Supplementary Note: Residue swaps in a nanobody modelled against an MmgE/PrpD family protein

The most distinctive feature of this binding site is a tryptophan, a broad aromatic surface set in a helix and surrounded by smaller side chains. An arginine nearby supplies positive charge. The target is an MmgE/PrpD family protein from a Deltaproteobacteria bacterium, and the sequence shown may be one domain of it. The binder is a nanobody of 120 residues.

Target sequence: MPDVLHVPPHTEGLTEDQVGDIGLMGLCAFAAGDNVMTGLCARALNPNITTSQRDWARVMLLAALDHLRSSPPPAPTITAKITARGPRSTVPNNAGAVDATVYVDGRHVGDCTLLPRQYDGRLDVWGELDHWADDSLRTALDAGTLSADDVVEAVIAADR

Starting nanobody sequence: QVQLQESGGGLVQAGGSLRLSCAASGSIFSSYDMGWYRQAPGKEREFVAGISSSGFTGYADSVKGRFTISRDNDTVYLQMNSLKPEDTAVYYCAAFKFDYTSIEDDREYWGQGTQVTVSS

In silico complex, binder last:
């Protein structure tokens, strides 16, 4: 496999709230097909670009966030679709395992596997979200915009 | 190939104004994002102001309300009002060709810089 290692986001110089806001904006922009905004969000936290490019993205996004707070967008809708279970899943030796695709406002953002917890059987995310539509957005989502709990609830709803 | 040339720098008293210009050569300049950075002696280069290809603008907190960025098709401007001694720096014009589907194809271009000196 090529050099696809999880690299922590570059958050130096940002508050936790700013990091979260950039992550949310990137996810929403991706779902809406807004390539410019998606690309800026991907750059704002990326450790592997120049400082000048990162600073550009951050200032432009923070200016956009200030503008949007006077007219906030609605919260995104998170859904899932189950793609495999048990022996056909990524964890074939666990009969309760579930593979799912995850969507934000109807756009595919990632894939995951969930396993039942031993003490109550409730599904929980195994590992991390594995497959992102854009690697730059994975860094932003790790900052807390799309939580594991949101994914679990969407998969539980789809499992019914 | 993109080449950038700054003009308009100089010596000005505190409270005064300057207008920087950056002329770009090359094709497709309207599709580039453009901005201004500055570097004071002993400090790292810092973002000042930017204007996207679609006209959206952003400013560093230290210059908000005092500086205004604008552009026409092949020139970007920085109007600097209420100048302070801490604005003294070499000001660089930058142009970015962002490939919003692939960061690896990004390109950045820089001017040679123009000195701005604000006396007390």
């Amino acid at each position: 496999m090529p050099d696809v290692l999880h690299v922590p986001p570059h958050t130096e110089g940002l508050t936790e709230d700013q990091v979260g806001d950039i992550g949310l904006m990137g996810l929403c922009a991706f779902a809406a097909g807004d390539n410019v905004m998606t690309g800026l969000c991907a750059r704002a936290l990326n450790p592997n670009i120049t400082t000048s490019q990162r600073d550009w993205a951050r200032v432009m996004l923070l200016a956009a966030l200030d503008h949007l707070r006077s007219s906030p967008p609605p919260a995104p809708t998170i859904t899932a679709k189950i793609t495999a279970r048990g022996p056909r899943s990524t964890v074939p030796n666990n009969a309760g395992a579930v593979d799912a695709t995850v969507y934000v406002d109807g756009r595919h953002v990632g894939d995951c596997t969930l396993l039942p917890r031993q003490y109550d059987g409730r599904l929980d995310v195994w590992g991390e979200l594995d497959h992102w539509a854009d690697d730059s957005l994975r860094t932003a989502l790790d900052a807390g915009t799309l939580s594991a709990d949101d994914v679990v609830e969407a998969v539980i709803a789809a499992d019914r | 190939q993109v080449q950038l040339q700054e003009s308009g720098g100089g010596l000005v008293q505190a409270g005064g104004s300057l207008r920087l210009s950056c002329a770009a050569s090359g094709s497709i300049f309207s599709s580039y994002d453009m901005g201004w950075y500055r570097q004071a002696p002993g400090k790292e280069r810092e973002f000042v102001a930017g204007i996207s290809s679609s006209g959206f603008t952003g400013y560093a907190d230290s210059v908000k309300g005092r500086f205004t960025i604008s552009r026409d098709n092949d020139t970007v401007y920085l109007q600097m009002n209420s100048l302070k001694p801490e604005d003294t720096a070499v000001y660089y014009c930058a142009a970015f060709k962002f490939d919003y589907t692939s960061i690896e194809d990004d390109r950045e271009y820089w001017g040679q810089g123009t000195q701005v000196t604000v006396s007390s």

Numbering is sequential along each chain, not an antibody scheme. The tryptophan is the target's Trp56 and the arginine its Arg43. In the starting model, four binder residues pack on Trp56: Asp33 in CDR1, Phe47 in the framework, and Phe96 and Phe98 in CDR3. Binder Asp106 forms a salt bridge with Arg43, and the backbone of binder Asp99 hydrogen-bonds to the same arginine. Binder Tyr100 covers target Val36, Gly39 and Leu40. In CDR2, binder Phe56 rests on target Met60, Ala63 and Ala64. Binder Glu108 hydrogen-bonds to target Thr50, while the side chain of binder Tyr37 hydrogen-bonds to the backbone of target Ser52.

Nothing here is measured: the structures are models, and each effect on binding is a computed judgement, drawn from how a structure prediction model rated the interface. Every round changes the template, meaning the best design so far, which at first is the starting nanobody.

Round 1. The entry for methionine in place of Gly35 together with glutamate in place of Asp106 lists its predicted effect on binding as strongly unfavorable, so the template stays unchanged. In the template, Gly35 in CDR1 only grazes the target's Trp56, while Asp106 in CDR3 holds the salt bridge with the target's Arg43. The model cannot place the variant reliably, so no new contacts can be read. Glutamate keeps the negative charge but is longer, and methionine adds bulk where there was no side chain; either change in size may be at fault, and the pair does not say which.

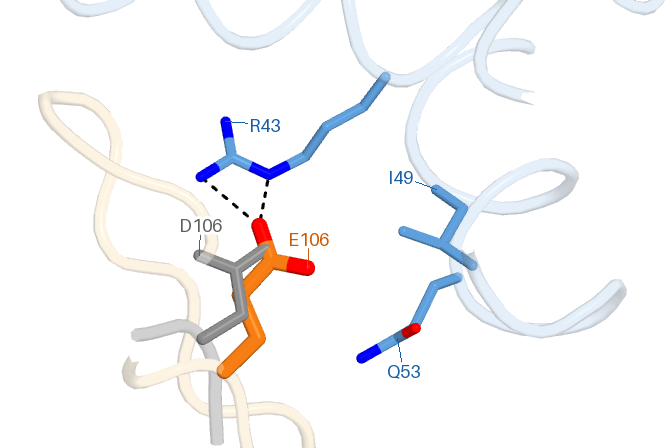
Glutamate in place of binder Asp106, with the old side chain in gray, the new one in orange, and target residues Arg43, Ile49 and Gln53 in blue. Here and below, any dashes link polar atoms that lie close in one sampled model; only those that persist from model to model count as bonds in the text.

Round 2. The variant with serine in place of Gly50 and proline in place of Phe96 is built from the template. Toward the target, it is predicted to be much the weaker binder, and it is set aside. Gly50 in CDR2 lies close to target Trp56 and Met60 without packing firmly on either. Phe96 in CDR3 packs on target Ser52, Gln53 and Trp56. With both swaps the modelled complex loses any dependable arrangement. Proline lacks the aromatic ring that phenylalanine offers to Trp56, which probably contributes, though the serine swap is not tested separately.

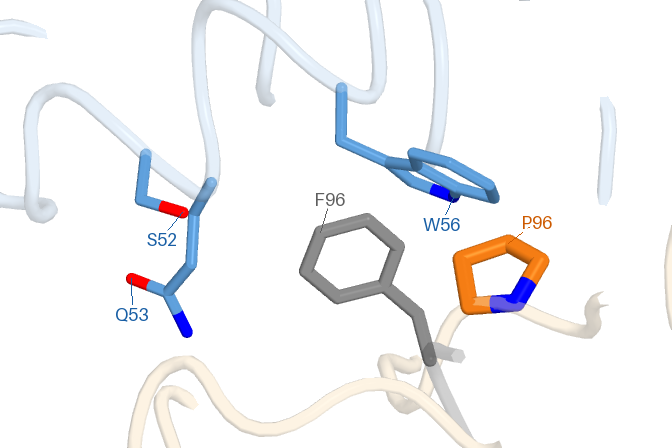
Proline in place of binder Phe96, shown with target residues Ser52, Gln53 and Trp56.

Round 3. Think of aspartate in place of Lys97 as a predicted upgrade to binding; it is carried forward into the template. This CDR3 residue has no lasting contact with the target either before or after the swap. The one recorded gain is elsewhere, where the backbone of binder Met34 now hydrogen-bonds to target Trp56. The contacts do not explain the improvement directly. Replacing a positive charge with a negative one may suit a site that contains Arg43, but that is only an inference.

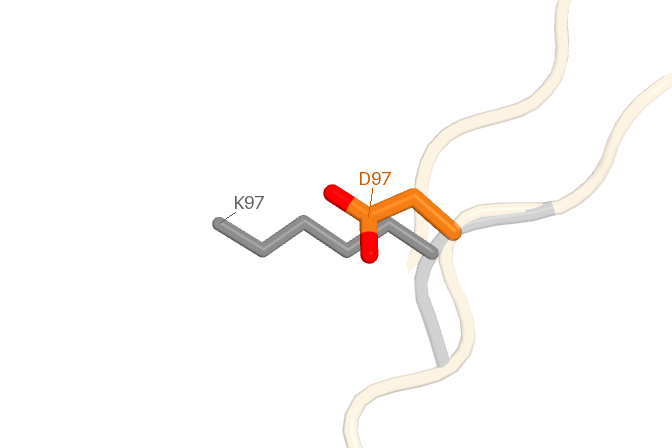
Aspartate in place of binder Lys97, with no target residue close enough to be drawn.

Round 4. The entry for serine in place of Phe98 with tyrosine in place of Glu108 lists its predicted effect on binding as strongly unfavorable, and the template is kept. Phe98, in CDR3, packs on target Arg43, Gln53 and Trp56. Glu108, also in CDR3, hydrogen-bonds to target Thr50 and Gln53 and packs on Thr50. The variant has no trustworthy placement on the target. Serine is far smaller than phenylalanine and tyrosine lacks glutamate's charge, so both swaps plausibly cost something, in shares that cannot be separated.

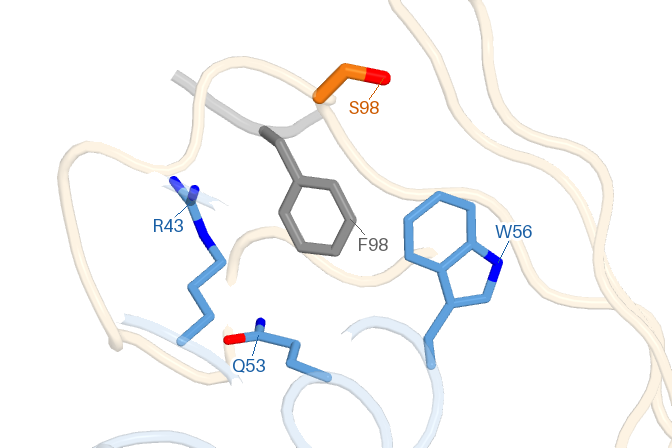
Serine in place of binder Phe98, with the variant laid onto the earlier design's pose and target residues Arg43, Gln53 and Trp56 drawn.

Round 5. The variant with serine in place of Phe56 is built from the template. Toward the target, it is predicted to be neither clearly stronger nor clearly weaker, and the template does not change. Phe56, in CDR2, packs on target Ala63 and Ala64; the serine merely skims target Met60. Losing a large apolar side chain would ordinarily be expected to hurt, so the contacts alone do not account for this result. Perhaps this edge of the interface contributes little to the predicted binding.

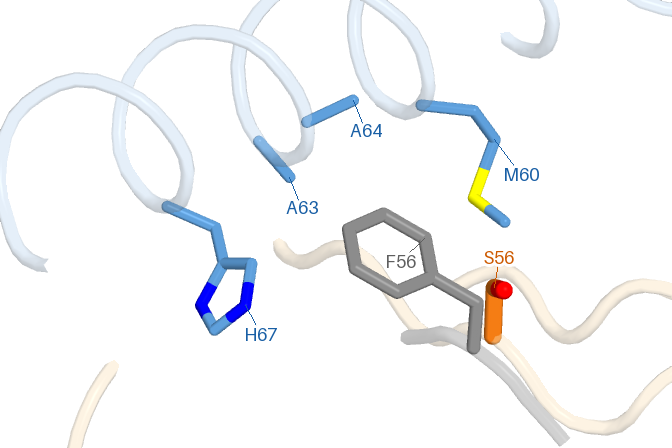
Serine in place of binder Phe56, shown with target residues Met60, Ala63, Ala64 and His67.

Round 6. Think of asparagine in place of Ser102 plus lysine in place of Arg107 as a predicted upgrade to binding, and both swaps join the template. Ser102, in CDR3, starts with a marginal touch on target Arg43, which the asparagine does not keep. Position 107, also in CDR3, has no settled contact with either side chain. Lysine preserves the positive charge of arginine, and asparagine remains polar, so the chemistry shifts only modestly. Nothing in the contacts explains the gain, and the two swaps share it.

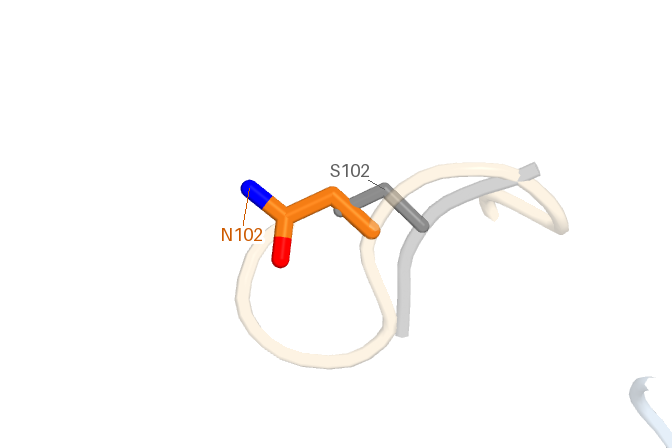
Asparagine in place of binder Ser102, with no target residue close enough to be drawn.

Round 7. The entry for asparagine in place of Phe98 lists its predicted effect on binding as strongly unfavorable, and the template stands. Here the swap is made alone. Phe98 packs on target Arg43, Gln53 and Trp56, whereas asparagine retains only Arg43. Two further contacts disappear: the hydrogen bond from the backbone of binder Asp99 to Arg43, and the one between binder Glu108 and target Gln53. A small polar side chain is likely a poor replacement for an aromatic ring beside Trp56.

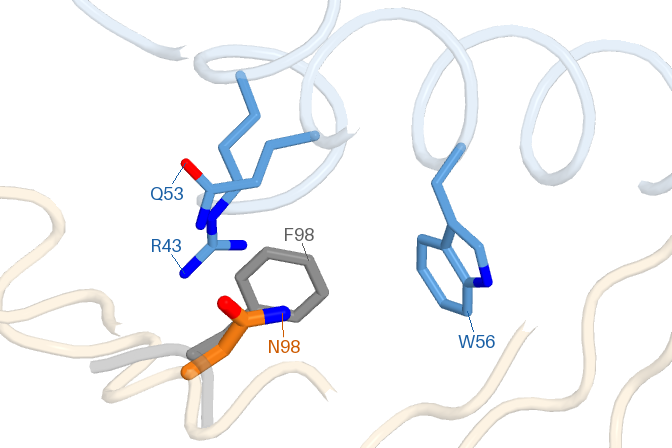
Asparagine in place of binder Phe98, shown with target residues Arg43, Gln53 and Trp56.

Round 8. The variant with arginine in place of Asp33 and leucine in place of Ser52 is built from the template. Toward the target, it is predicted to be much the weaker binder, and neither swap is kept. Both positions, in CDR1 and CDR2 respectively, still pack on target Trp56, and leucine adds target Met60. Binder Phe56 also gains target His67, but binder Tyr100 loses its packing on target Leu40 and Arg43. Reversing the charge at position 33 may be costly, although the larger side chain at position 52 could equally be involved.

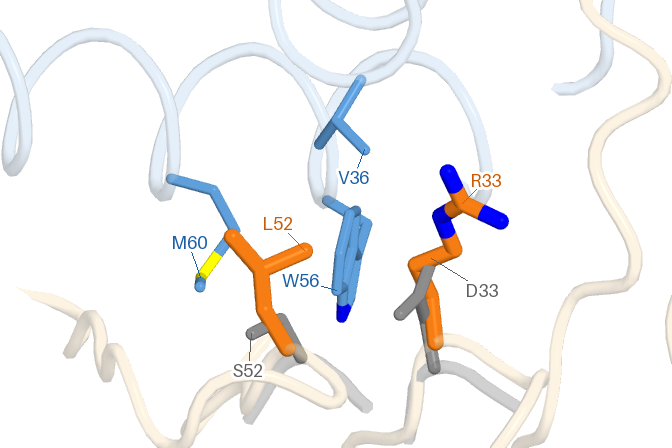
Leucine in place of binder Ser52 and arginine in place of binder Asp33, shown with target residues Val36, Trp56 and Met60.

Round 9. Think of valine in place of Ser52 with histidine in place of Phe96 as a predicted downgrade to binding, so the template is retained. Valine still packs on target Trp56, and histidine still packs on target Gln53 and Trp56, as the phenylalanine does. Binder Phe56 gains target His67, while binder Glu108 loses its hydrogen bond to Gln53. Histidine is more polar than phenylalanine and may be less at home against Trp56, but the result belongs to the pair.

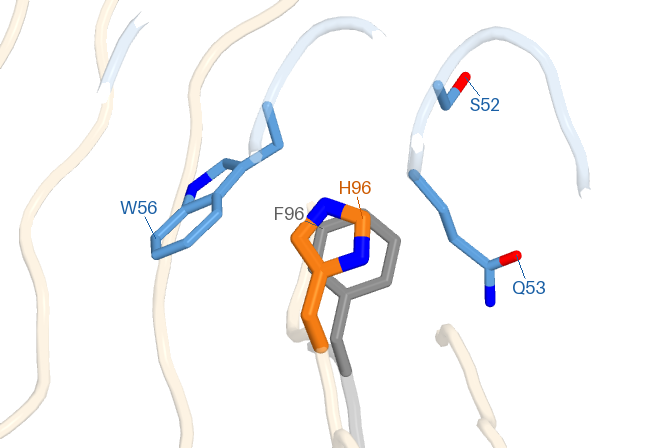
Histidine in place of binder Phe96, shown with target residues Ser52, Gln53 and Trp56.

Round 10. The entry for tyrosine in place of Phe98 and phenylalanine in place of Asp99 lists its predicted effect on binding as strongly unfavorable, and the template is unaltered. Phe98 packs on target Arg43, Gln53 and Trp56, and Asp99 reaches Arg43 through its backbone. The variant's position on the target cannot be modelled with confidence. Tyrosine keeps the ring but adds a polar hydroxyl, while phenylalanine brings bulk and removes a negative charge; any of these may matter.

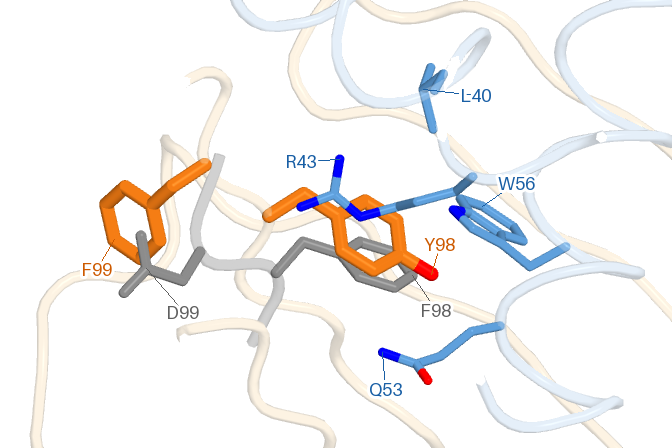
Tyrosine in place of binder Phe98 and phenylalanine in place of binder Asp99, shown with target residues Leu40, Arg43, Gln53 and Trp56.

Round 11. The variant with leucine in place of Tyr32 and glutamate in place of Asp33 is built from the template. Toward the target, it is predicted to be the stronger binder, and both swaps are carried forward. Position 32, in CDR1, makes no stable contact before or after. At position 33, glutamate packs on target Trp56 just as aspartate does. Binder Phe98 gains target Leu40, and binder Glu108 gives up its packing on target Thr50. Glutamate keeps the negative charge on a longer side chain, which may help, but leucine's part is unknown.

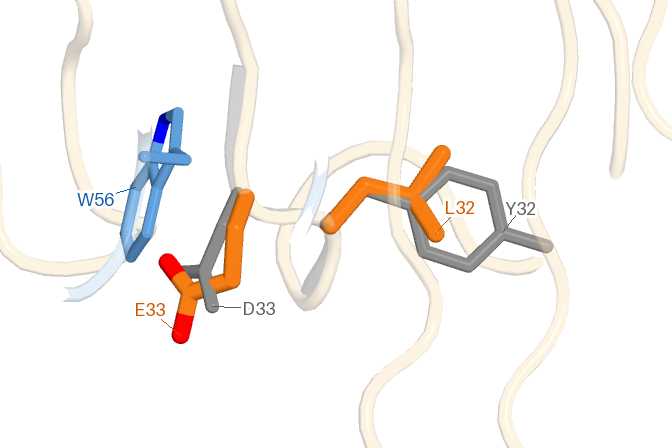
Glutamate in place of binder Asp33 and leucine in place of binder Tyr32, shown with target residue Trp56.

Round 12. Think of tryptophan in place of Gly50 as a large predicted downgrade to binding; the template remains as it is. Gly50 sits in CDR2, just touching target Trp56 and Met60. Once tryptophan replaces it, the model no longer settles on a credible complex. The likeliest reason is size, since the largest natural side chain is being placed where there was none.

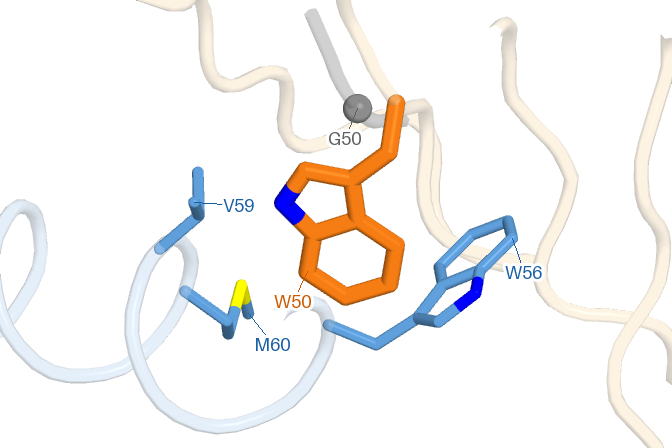
Tryptophan in place of binder Gly50, shown with target residues Trp56, Val59 and Met60.

Round 13. The entry for serine in place of Phe56 with glycine in place of Thr101 lists its predicted effect on binding as null, or close to it, and the template is not replaced. Phe56 now packs on target Met60, Ala63, Ala64 and His67, and serine keeps only a slight touch on Met60. Thr101, in CDR3, goes from brushing target Asn35 to no lasting contact. Binder Glu108 regains its packing on target Thr50, which might offset part of the loss, though the contacts do not settle the matter.

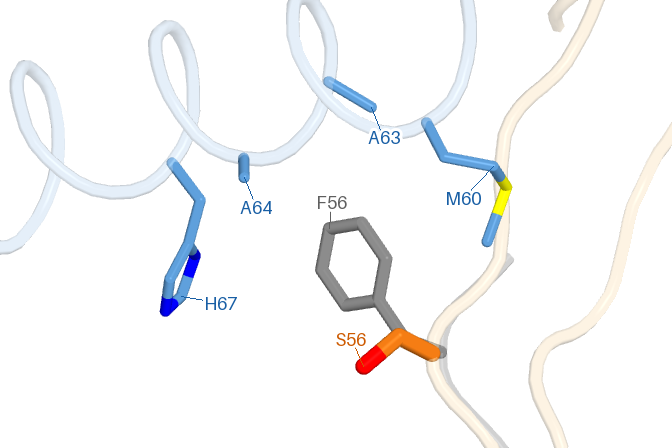
Serine in place of binder Phe56, shown with target residues Met60, Ala63, Ala64 and His67.

Round 14. The variant with isoleucine in place of Phe98 and phenylalanine in place of Tyr100 is built from the template. Toward the target, it is predicted to be much the weaker binder, and it is not adopted. Phe98 packs on target Leu40, Arg43, Gln53 and Trp56; isoleucine keeps only Arg43. At position 100, phenylalanine holds target Val36, Gly39 and Leu40 but loses Arg43. Isoleucine is apolar yet has no aromatic ring, which may explain part of the loss, with the missing tyrosine hydroxyl as another candidate.

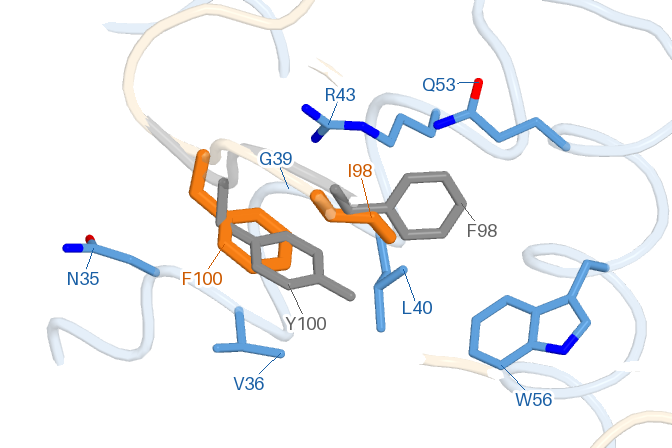
Phenylalanine in place of binder Tyr100 and isoleucine in place of binder Phe98, shown with target residues Asn35, Val36, Gly39, Leu40, Arg43, Gln53 and Trp56.

Round 15. Think of methionine in place of Gly58 together with glutamine in place of Asp106 as a large predicted downgrade to binding, and the template is kept. Gly58, in CDR2, lies lightly against target Val59, Met60 and Ala63, and Asp106 forms the salt bridge with target Arg43. No dependable pose emerges for the variant. Glutamine is uncharged and cannot form that salt bridge, a probable cost, but the added bulk of methionine may weigh as well.

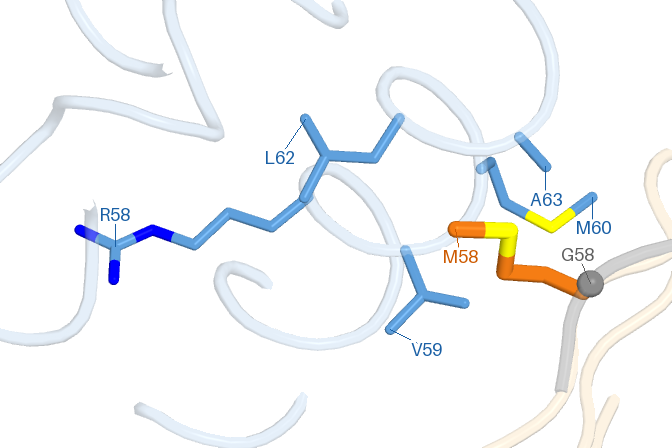
Methionine in place of binder Gly58, with the variant laid onto the earlier design's pose and target residues Arg58, Val59, Met60, Leu62 and Ala63 drawn.

Round 16. The entry for valine in place of Gly35 lists its predicted effect on binding as strongly unfavorable, and the template is left intact. Gly35, in CDR1, makes only a faint contact with target Trp56. With valine there, the model offers no convincing placement of the nanobody. Because this swap is made alone, the added side chain itself appears to be the problem, probably through its bulk.

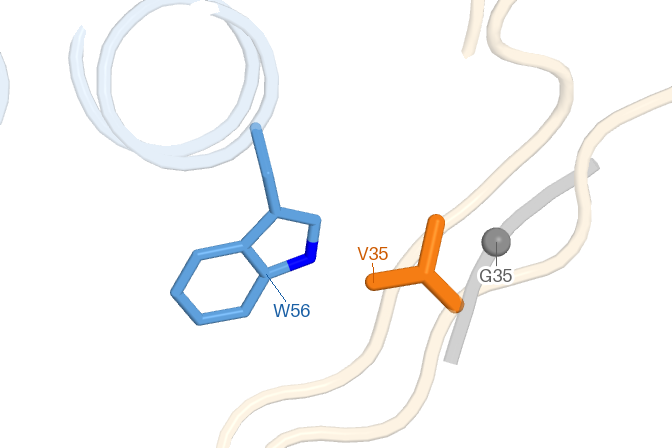
Valine in place of binder Gly35, shown with target residue Trp56.

The best design is therefore the template left by round 11. It differs from the starting nanobody by leucine at position 32, glutamate at 33, aspartate at 97, asparagine at 102 and lysine at 107. It is predicted to bind much more strongly than the start, and its modelled interface carries moderate confidence.

Final nanobody sequence: QVQLQESGGGLVQAGGSLRLSCAASGSIFSSLEMGWYRQAPGKEREFVAGISSSGFTGYADSVKGRFTISRDNDTVYLQMNSLKPEDTAVYYCAAFDFDYTNIEDDKEYWGQGTQVTVSS

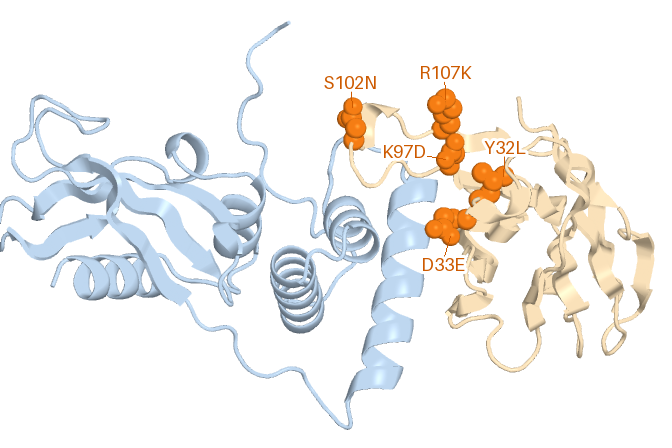
The whole final complex, with the target in pale blue, the binder in pale orange, and the side chains that differ from the start as orange spheres.

What this target wants from a binder, according to the predictions, is first an aromatic, apolar side chain at position 98, facing target Trp56, Gln53 and Arg43. Asparagine alone is heavily disfavored there, and serine, tyrosine and isoleucine also fare badly, each alongside a second swap. Phenylalanine at 96 and tyrosine at 100 look worth keeping for their packing on the helices, though neither is tested alone. For target Arg43, the predictions favor keeping aspartate at 106, with the caution that both alternatives came with a bulkier residue replacing a glycine. An acidic residue at 33 fits the results, again only from paired swaps.

Glycine is favored at 35 and 50, where valine and tryptophan respectively are strongly disfavored on their own; bulk at 58 is suspect but not isolated. Small, polar serine at 52 is the cautious choice, since both larger apolar replacements appear in losing pairs. Position 56 is more forgiving, as serine there changes little. Finally, residues without direct contact still matter: aspartate at 97 is favored by itself, while the swaps at 32, 102 and 107 are supported only in combination. The main things to avoid are side chains added at the close-fitting glycines and small or polar replacements for Phe98.